The target was a lipocalin-like domain-containing protein from Flavobacterium. Its binding site was a face of β-strands, with hydrophobic side chains set among polar ones, bordered by loops rich in aspartate, serine and glycine.

Target sequence: MSCSESDDNSSGSNSQLVNEVKTLMASGNWRVSNYFDDVNETSNYQNFVFRFNPAVNSVSVTGGNITASGTFSVVDSASNDDSISLDADFNLNFSLPAPASLIELSDDWDILSYNNNEVNLIDVSGGNGGTDLLTFTRIP

Starting antibody Fv: VH: EVQLEESGGGLVTPGGSLRLSCAASGYTSGNIFLSWVRQTPEKRLEWVAFIIAGMNFTSYPDTVKGRFTISRDDAKNTLYLQMSSLQSEDTAMYYCTRSRSISFQYWGRGTTLTVSS VL: QAVVTQESALTTSPGETVTLTCRSSTGAVTDGHYPNWVQEKPDHLFTGLIGAKNNRFAGVPVRFSGSLIGGKAALTITGAQTEDEAIYFCALNYGRVWVFGGGTKLTVL

Modelled complex:
Amino acid sequence: MSCSESDDNSSGSNSQLVNEVKTLMASGNWRVSNYFDDVNETSNYQNFVFRFNPAVNSVSVTGGNITASGTFSVVDSASNDDSISLDADFNLNFSLPAPASLIELSDDWDILSYNNNEVNLIDVSGGNGGTDLLTFTRIP
Amino acid sequence: EVQLEESGGGLVTPGGSLRLSCAASGYTSGNIFLSWVRQTPEKRLEWVAFIIAGMNFTSYPDTVKGRFTISRDDAKNTLYLQMSSLQSEDTAMYYCTRSRSISFQYWGRGTTLTVSS
Amino acid sequence: QAVVTQESALTTSPGETVTLTCRSSTGAVTDGHYPNWVQEKPDHLFTGLIGAKNNRFAGVPVRFSGSLIGGKAALTITGAQTEDEAIYFCALNYGRVWVFGGGTKLTVL
Repeated sequence: MSCSESDDNSSGSNSQLVNEVKTLMASGNWRVSNYFDDVNETSNYQNFVFRFNPAVNSVSVTGGNITASGTFSVVDSASNDDSISLDADFNLNFSLPAPASLIELSDDWDILSYNNNEVNLIDVSGGNGGTDLLTFTRIP
Repeated sequence: EVQLEESGGGLVTPGGSLRLSCAASGYTSGNIFLSWVRQTPEKRLEWVAFIIAGMNFTSYPDTVKGRFTISRDDAKNTLYLQMSSLQSEDTAMYYCTRSRSISFQYWGRGTTLTVSS
Repeated sequence: QAVVTQESALTTSPGETVTLTCRSSTGAVTDGHYPNWVQEKPDHLFTGLIGAKNNRFAGVPVRFSGSLIGGKAALTITGAQTEDEAIYFCALNYGRVWVFGGGTKLTVL
């Protein structure tokens, strides 16, 4: 049965985007390859390995002597948004007792672009006029 | 503050190629959203390329996609626009821009490209 | 392709408040279009005034403000000065492409 049009009627392209990103992140190990918040802070994450489990909205992080966990989700932003980013949110939340560097990654990120090995995230802040960038790259 | 200086414009025949450069000086840290914008002889502004420093992200309008490539050299603090298969419609004054956000904050003084037989 | 439309010309006087508008052919302008306002003064001197979410750039006089009014992006100059005589462009983002308006020539008499 090749009936595939039902998901096209309920923000289908955003639903496909959300599902593709969930599937992508669920497989393999990931590192932060770029974090920009007014300055490049990528070195604060150089030893962290991220594993995402979208089925339970969780993310786990290991690195050196550190083990931490947080939540993540990918959702349809559902806005009439013609912005440079795709219409989906990549949400991260780390809280105590996670290290401050991981807590700093907590945000409602917009998905800018992705491929099999890389997810580029952006957060356009209205407050100070800055824009934050975060890239996860698959560890081979 | 940021100062931008474009160079490399000139006269080219249709089908030719040319590379534009944009050197930045002043405080450029944090100004990682980079663009090329052109002003046509009819005085209309057209966006032609966008790149985010430190990301594998570029974008182009369909009118130049496949013909123009934006790139940068972080060591030289320089933005490039490699143009090929030039057409008469590409005749314009070309400006580079930089900003802290997805915007057109700082502009150079421009460099002229003329595509003419 | 979307068309961005601005008034071709406006005239004001020093001390007056003037509002320039920026309309999208696709419908109401929202913050998701990242409205940008750029000033062109003689000899091709371009300066960004307002960026995404109506952020006024550092060094831009406070008399310039951006807003959304009646489904359009708007640039308001409160207390116009003779040096504000210029051409003003707006730009709207449509996904991964930017479209500039035709520009508004503001005359201050």

All structures and binding outcomes were computed, not measured. Numbering is sequential along each chain; antibody residues are labelled heavy or light, and unlabelled residues belong to the target. Each round altered the best design so far, called the parent.

Round 1 combined heavy G54S/M55I with light Y94L. The heavy G54 backbone had hydrogen-bonded to N34, heavy M55 had rested on N120 and L133, and light Y94 had made no steady contact. With these substitutions in place, the binder was predicted to roughly match the parent, which was retained. Heavy S54 only grazed N34 and L133, heavy I55 kept N120, and light L94 brushed D82. New packing elsewhere may have offset the losses.

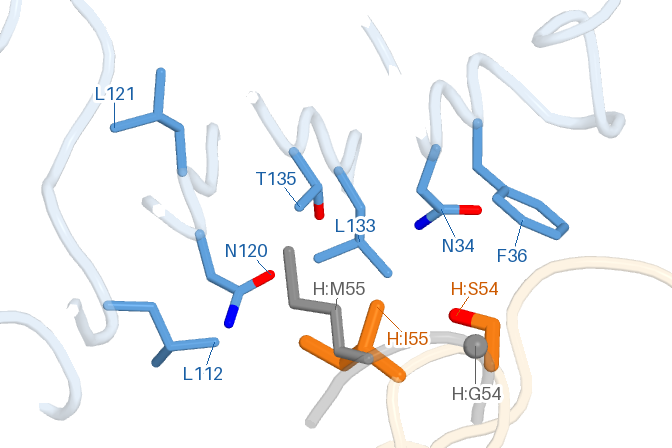
Heavy G54S/M55I is shown near N34, N120 and L133, with old side chains gray, new ones orange and target residues blue. Throughout, dashed lines are the polar contacts of just the one model drawn; only those that persist from model to model count as bonds in the text.

Round 2 tried heavy F33S/F57T. Heavy F33 had lain against T131, and heavy F57 against I84 and L112. The calculation indicated that, if the pair went ahead, the parent would remain by far the better binder. The variant could not be placed reliably, so its contacts were unknown, although two small polar groups plausibly offered too little packing surface.

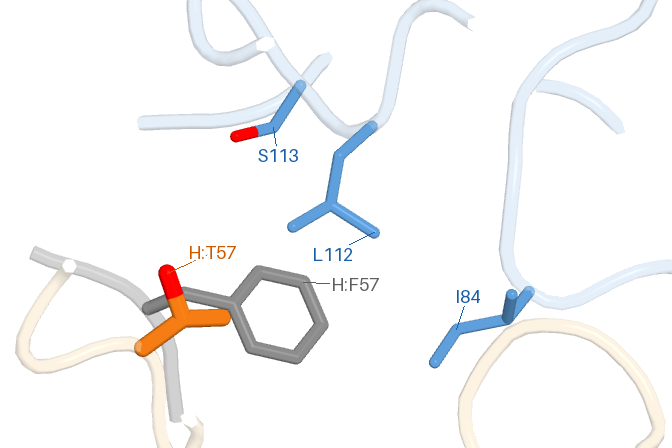
Heavy F57T is shown with I84, L112 and S113.

Round 3 made light K53R/Y94V. The lysine had skimmed V124 and G126, while the tyrosine had no steady partner. Relative to the parent, the variant was predicted to bind better, and it was carried forward. Light R53 packed against V124 and hydrogen-bonded to its backbone, and the pose shifted, drawing heavy F50 and heavy F57 off I84. Since light V94 made no steady contact, arginine's longer reach seemed the likelier cause.

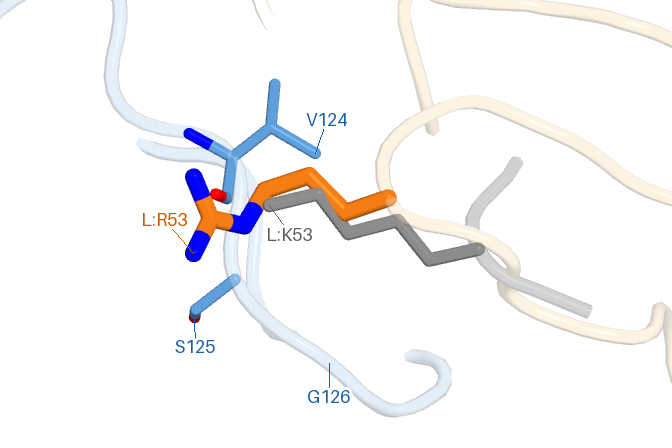
Light K53R is shown beside V124, S125 and G126.

Round 4 joined heavy I52V to light G32Y/Y34V. Heavy I52 had grazed L112 and L133, light G32 had no regular contact, and light Y34 had covered V124. For this variant, predicted affinity fell sharply, and the parent stood. In a shifted pose, heavy V52 only brushed L133, light Y32 met S79 and S83, and light V34 lay on I84. The heavy G54 bond to N34 disappeared, suggesting that the changes in size had disturbed the wider fit.

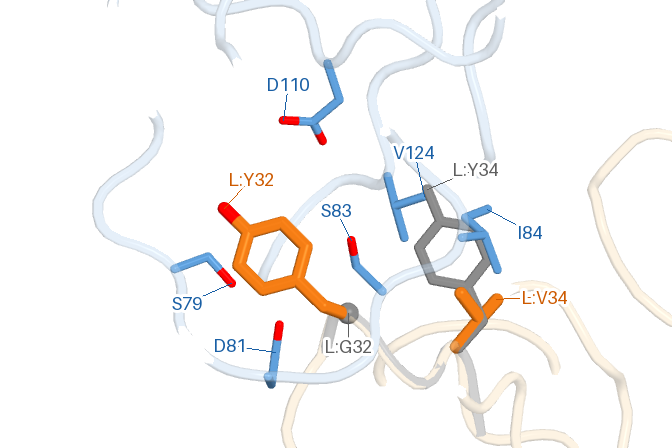
Light G32Y/Y34V is shown near S79, S83, I84 and V124, with the old binder laid onto the new pose.

Round 5 paired heavy F57Y with light Y34Q/V97I. Heavy F57 had touched L112 and S113, light Y34 had touched V124, and light V97 had no steady partner. When these substitutions entered the parent, modelled binding was essentially unchanged, and they were not kept. Heavy Y57 preserved the ring's contacts, while light Q34 exchanged packing for a hydrogen bond to D82, perhaps an even trade.

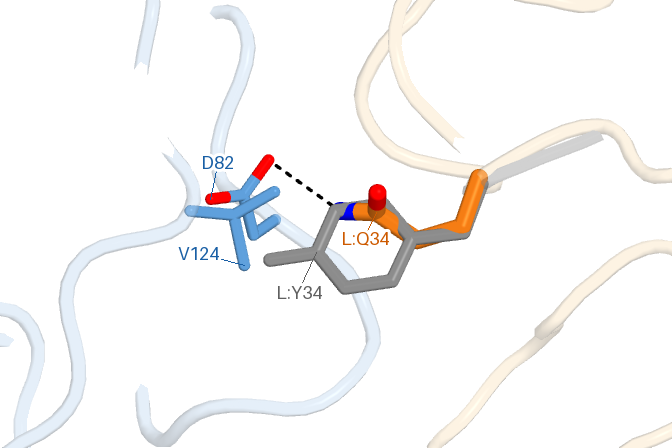
Light Y34Q is shown with D82 and V124, the old binder overlaid on the new pose.

Round 6 tested heavy F57Y/S101V with light R96Y. Heavy F57 had lain on L112 and S113, heavy S101 had brushed T131, and light R96 had packed against L86 while hydrogen-bonding to the L112 backbone. With all three in place, the binder was predicted to underperform the parent and was dropped. Heavy Y57 kept L112, and heavy V101 grazed G129. Light Y96 spread along the loop from S83 to L86 but lacked the L112 bond, a loss its new contacts may not have repaid.

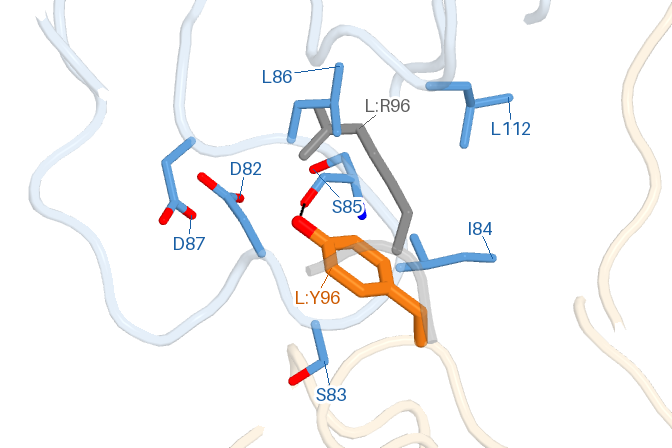
Light R96Y is shown with L112 and the loop from D82 to D87.

Round 7 introduced heavy S29P/I52F and light A52S. Heavy S29 had no steady contact, heavy I52 had only just reached L112 and L133, and light A52 had skimmed V124. If these went ahead, the parent was expected to be outperformed, so the variant replaced it. Heavy F52 settled on L112, I122 and L133, heavy P29 met V39, and light S52 made no steady contact. The backbones of heavy G30 and heavy A53 gained hydrogen bonds to D38 and N34, respectively. The larger ring probably filled the hydrophobic patch better, though its effect was not isolated.

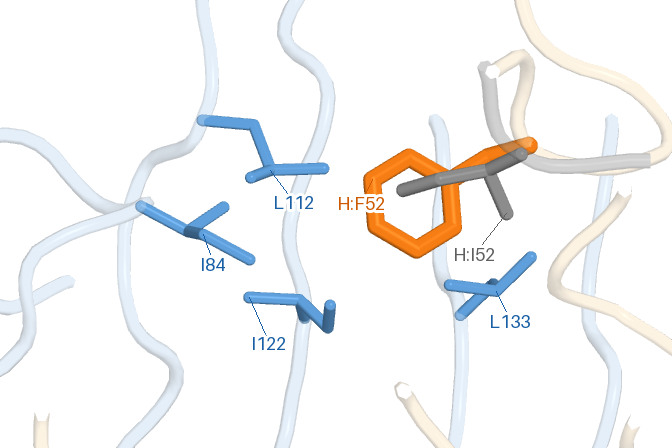
Heavy I52F is shown among I84, L112, I122 and L133.

Round 8 made heavy G54F/N56D/S59D. The glycine backbone had hydrogen-bonded to N34 and the asparagine to E118, while the serine had no regular partner. Relative to the parent, the variant was predicted to bind worse and was set aside. Heavy F54 kept the N34 bond and reached F36, but heavy A53 lost its hold on both residues. Heavy D56 no longer bonded to E118. Crowding by the ring and repulsion between carboxylates were both plausible causes.

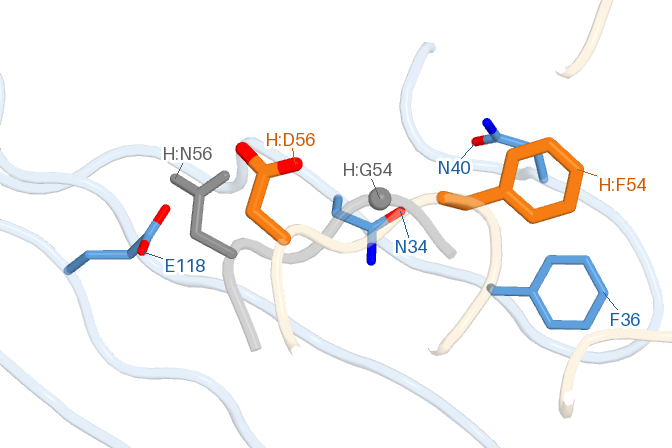
Heavy G54F/N56D is shown near N34, F36 and E118.

Round 9 combined heavy R100K/Q105K with light F57L. Heavy R100 had formed a salt bridge with D38 and a backbone hydrogen bond with T131; the other two had no steady contacts. For this variant, computed affinity rose, and it became the parent. Heavy K100 kept the salt bridge, light R53 gained one with D82, and light N55 bonded to the G127 backbone. Neither heavy K105 nor light L57 engaged the target, so direct contacts did not explain the gain. The added positive charge may have suited this acidic protein.

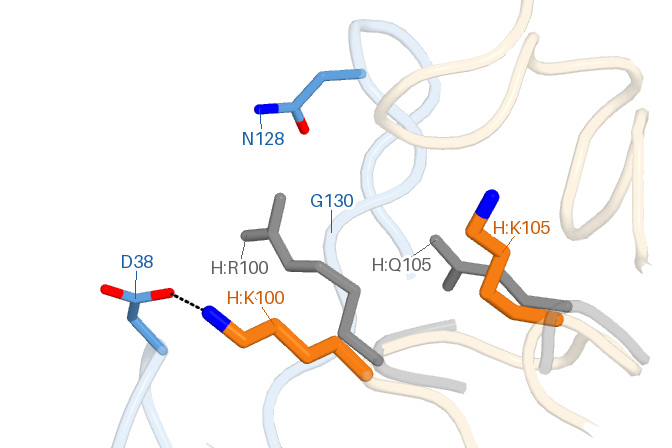
Heavy R100K/Q105K is shown with D38, N128 and G130.

Round 10 paired heavy G30S with light R96S. The glycine had grazed F36, D38 and V39. The arginine had packed against D7 and I84 and hydrogen-bonded to the backbones of S83, I84 and L112. When the pair was introduced, predicted binding was greatly weakened, and the parent stayed. Heavy S30 only brushed F36, and heavy A53 lost N34 and F36. Light S96 still bonded to S83 and I84 but was apparently too short to reach D7 or L112.

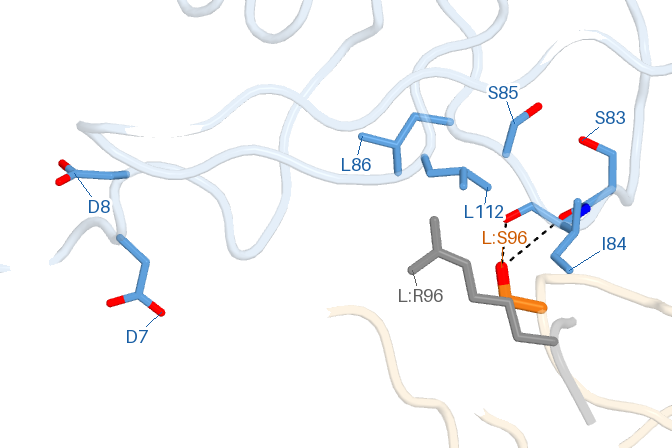
Light R96S is shown with D7, S83, I84 and L112.

Round 11 tried heavy I32P with light R53K/V97T. Heavy I32 had covered F36, T131 and L133, light R53 had engaged D82 and V124, and light V97 had no steady contact. With these in place, the modelled binder appeared to underperform the parent and was discarded. Light K53 kept both partners, whereas heavy P32 lost T131, heavy F52 left I84, and heavy A53 lost N34 and F36. The rigid proline was therefore the likelier culprit.

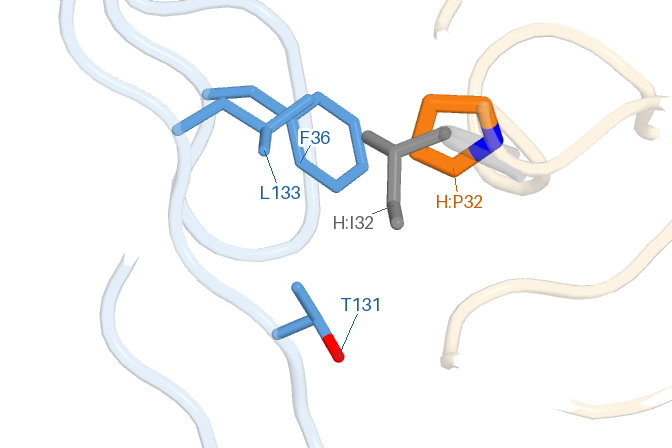
Heavy I32P is shown against F36, T131 and L133.

Round 12 made light G32L/N93L/R96H. All three original residues had hydrogen-bonded to S83; the asparagine and arginine had also touched I84, and the arginine D7 and L112. For this variant, predicted affinity fell steeply, leaving the parent in place. Neither leucine bonded to S83, light H96 held only S83, and light R53 lost its salt bridge with D82. This polar loop probably needed hydrogen-bond partners more than extra hydrocarbon.

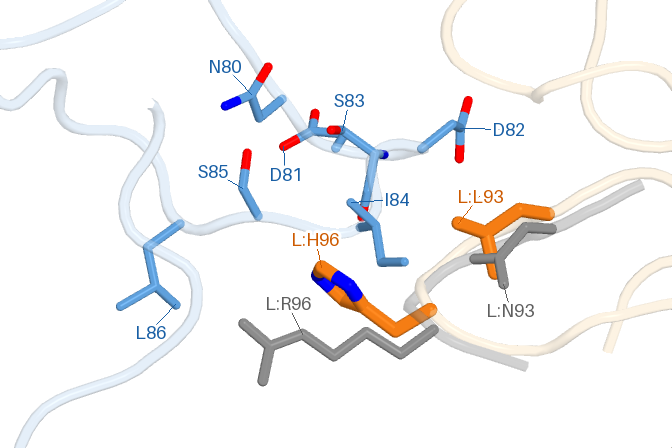
Light N93L/R96H is shown along the loop from N80 to L86.

Round 13 tested heavy G54L/S101G with light R96Y. Heavy G54 had bonded to N34, heavy S101 had skimmed G129 and T131, and light R96 had spanned D7, S83, I84 and L112. If these went ahead, the parent was predicted to be much the better binder, so it was retained. Heavy L54 reached F36 while heavy A53 lost its contacts, echoing round 8, and heavy G101 changed little. Light Y96 bonded to the L112 backbone this time but missed D7, suggesting that this bond alone could not secure the fit.

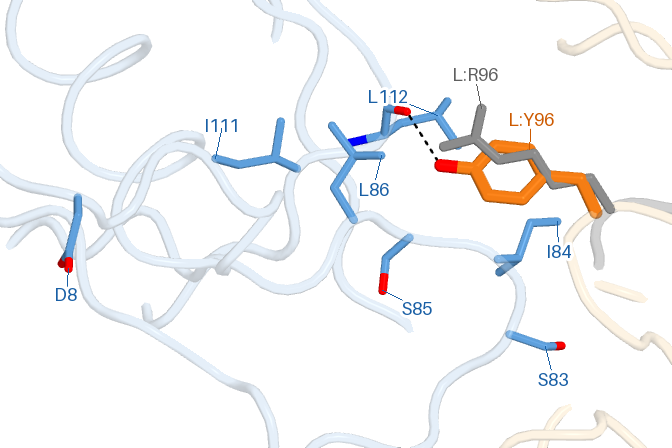
Light R96Y is shown near S83, I84, S85 and L112.

Round 14 made heavy I32V/S101V. The isoleucine had rested on F36, T131 and L133, and the serine had grazed G129 and T131. Relative to the parent, the variant was expected to bind about equally and was not adopted. Heavy V32 kept the same partners, and heavy V101 leaned on G129. A smaller branched side chain seemed sufficient at heavy 32.

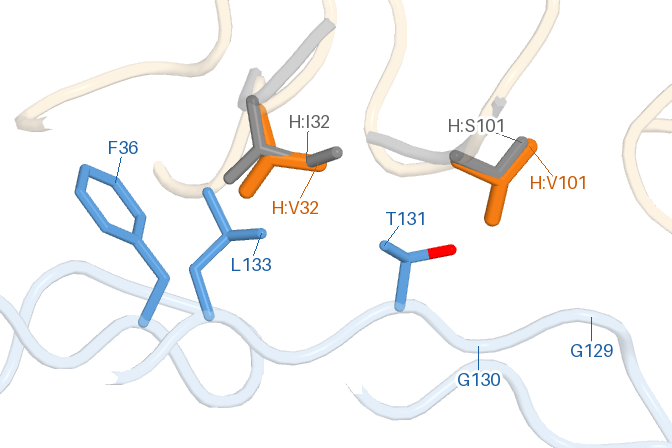
Heavy I32V/S101V is shown with F36, G129, T131 and L133.

Round 15 tried heavy I32P/K100L. The isoleucine had covered F36, T131 and L133, and the lysine had paired with D38. When both substitutions were introduced, computed binding was weakened, and they were rejected. Heavy P32 again lost T131, and heavy L100 only brushed F36, D38 and T131. Reduced packing, the missing salt bridge or both could have been responsible.

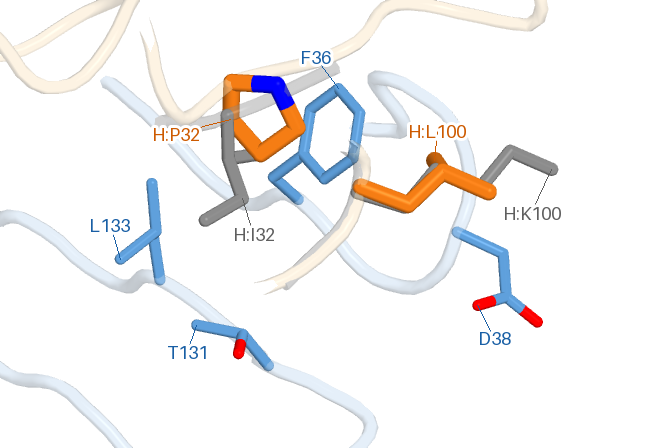
Heavy I32P/K100L is shown with F36, D38, T131 and L133.

The best design came from round 9 and carried heavy S29P/I52F/R100K/Q105K and light A52S/K53R/F57L/Y94V. It was predicted to bind far better than the starting antibody, through a confidently modelled interface.

Final design: VH: EVQLEESGGGLVTPGGSLRLSCAASGYTPGNIFLSWVRQTPEKRLEWVAFIFAGMNFTSYPDTVKGRFTISRDDAKNTLYLQMSSLQSEDTAMYYCTRSKSISFKYWGRGTTLTVSS VL: QAVVTQESALTTSPGETVTLTCRSSTGAVTDGHYPNWVQEKPDHLFTGLIGSRNNRLAGVPVRFSGSLIGGKAALTITGAQTEDEAIYFCALNVGRVWVFGGGTKLTVL

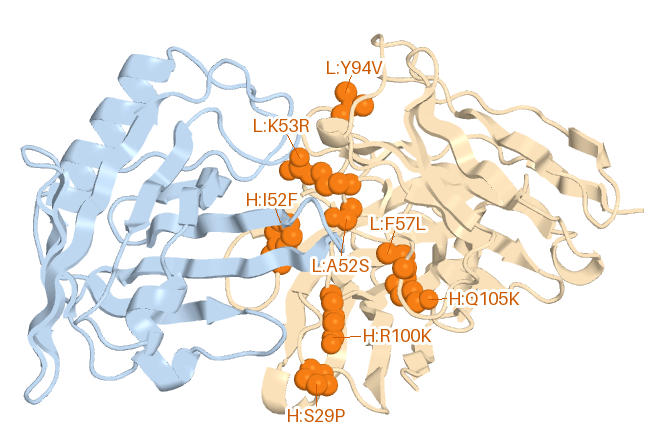
The whole final complex is shown with the target pale blue, the binder pale orange and side chains that differ from the start as orange spheres.

On the strands, the predictions favored hydrophobic cover: phenylalanine at heavy 52 over L112, I122 and L133, an aromatic ring at heavy 57, and isoleucine or valine at heavy 32 against F36, T131 and L133. Beside these, they favored a small residue at heavy 54 near N34 and a neutral hydrogen-bond donor at heavy 56 facing E118.

Around the loops, they favored positive and polar groups: a basic residue at heavy 100 for D38, arginine at light 53 for D82 and V124, glycine at light 32 and asparagine at light 93 for S83, and arginine at light 96 linking that loop to L112. Every variant that replaced light R96 was predicted to bind worse. Other changes to avoid were proline at heavy 32, bulk at heavy 54, added acidic residues, hydrocarbon in place of the loops' polar partners, and shrinking heavy F33 and heavy F57 together. Because substitutions always came in groups, each of these preferences remained an inference.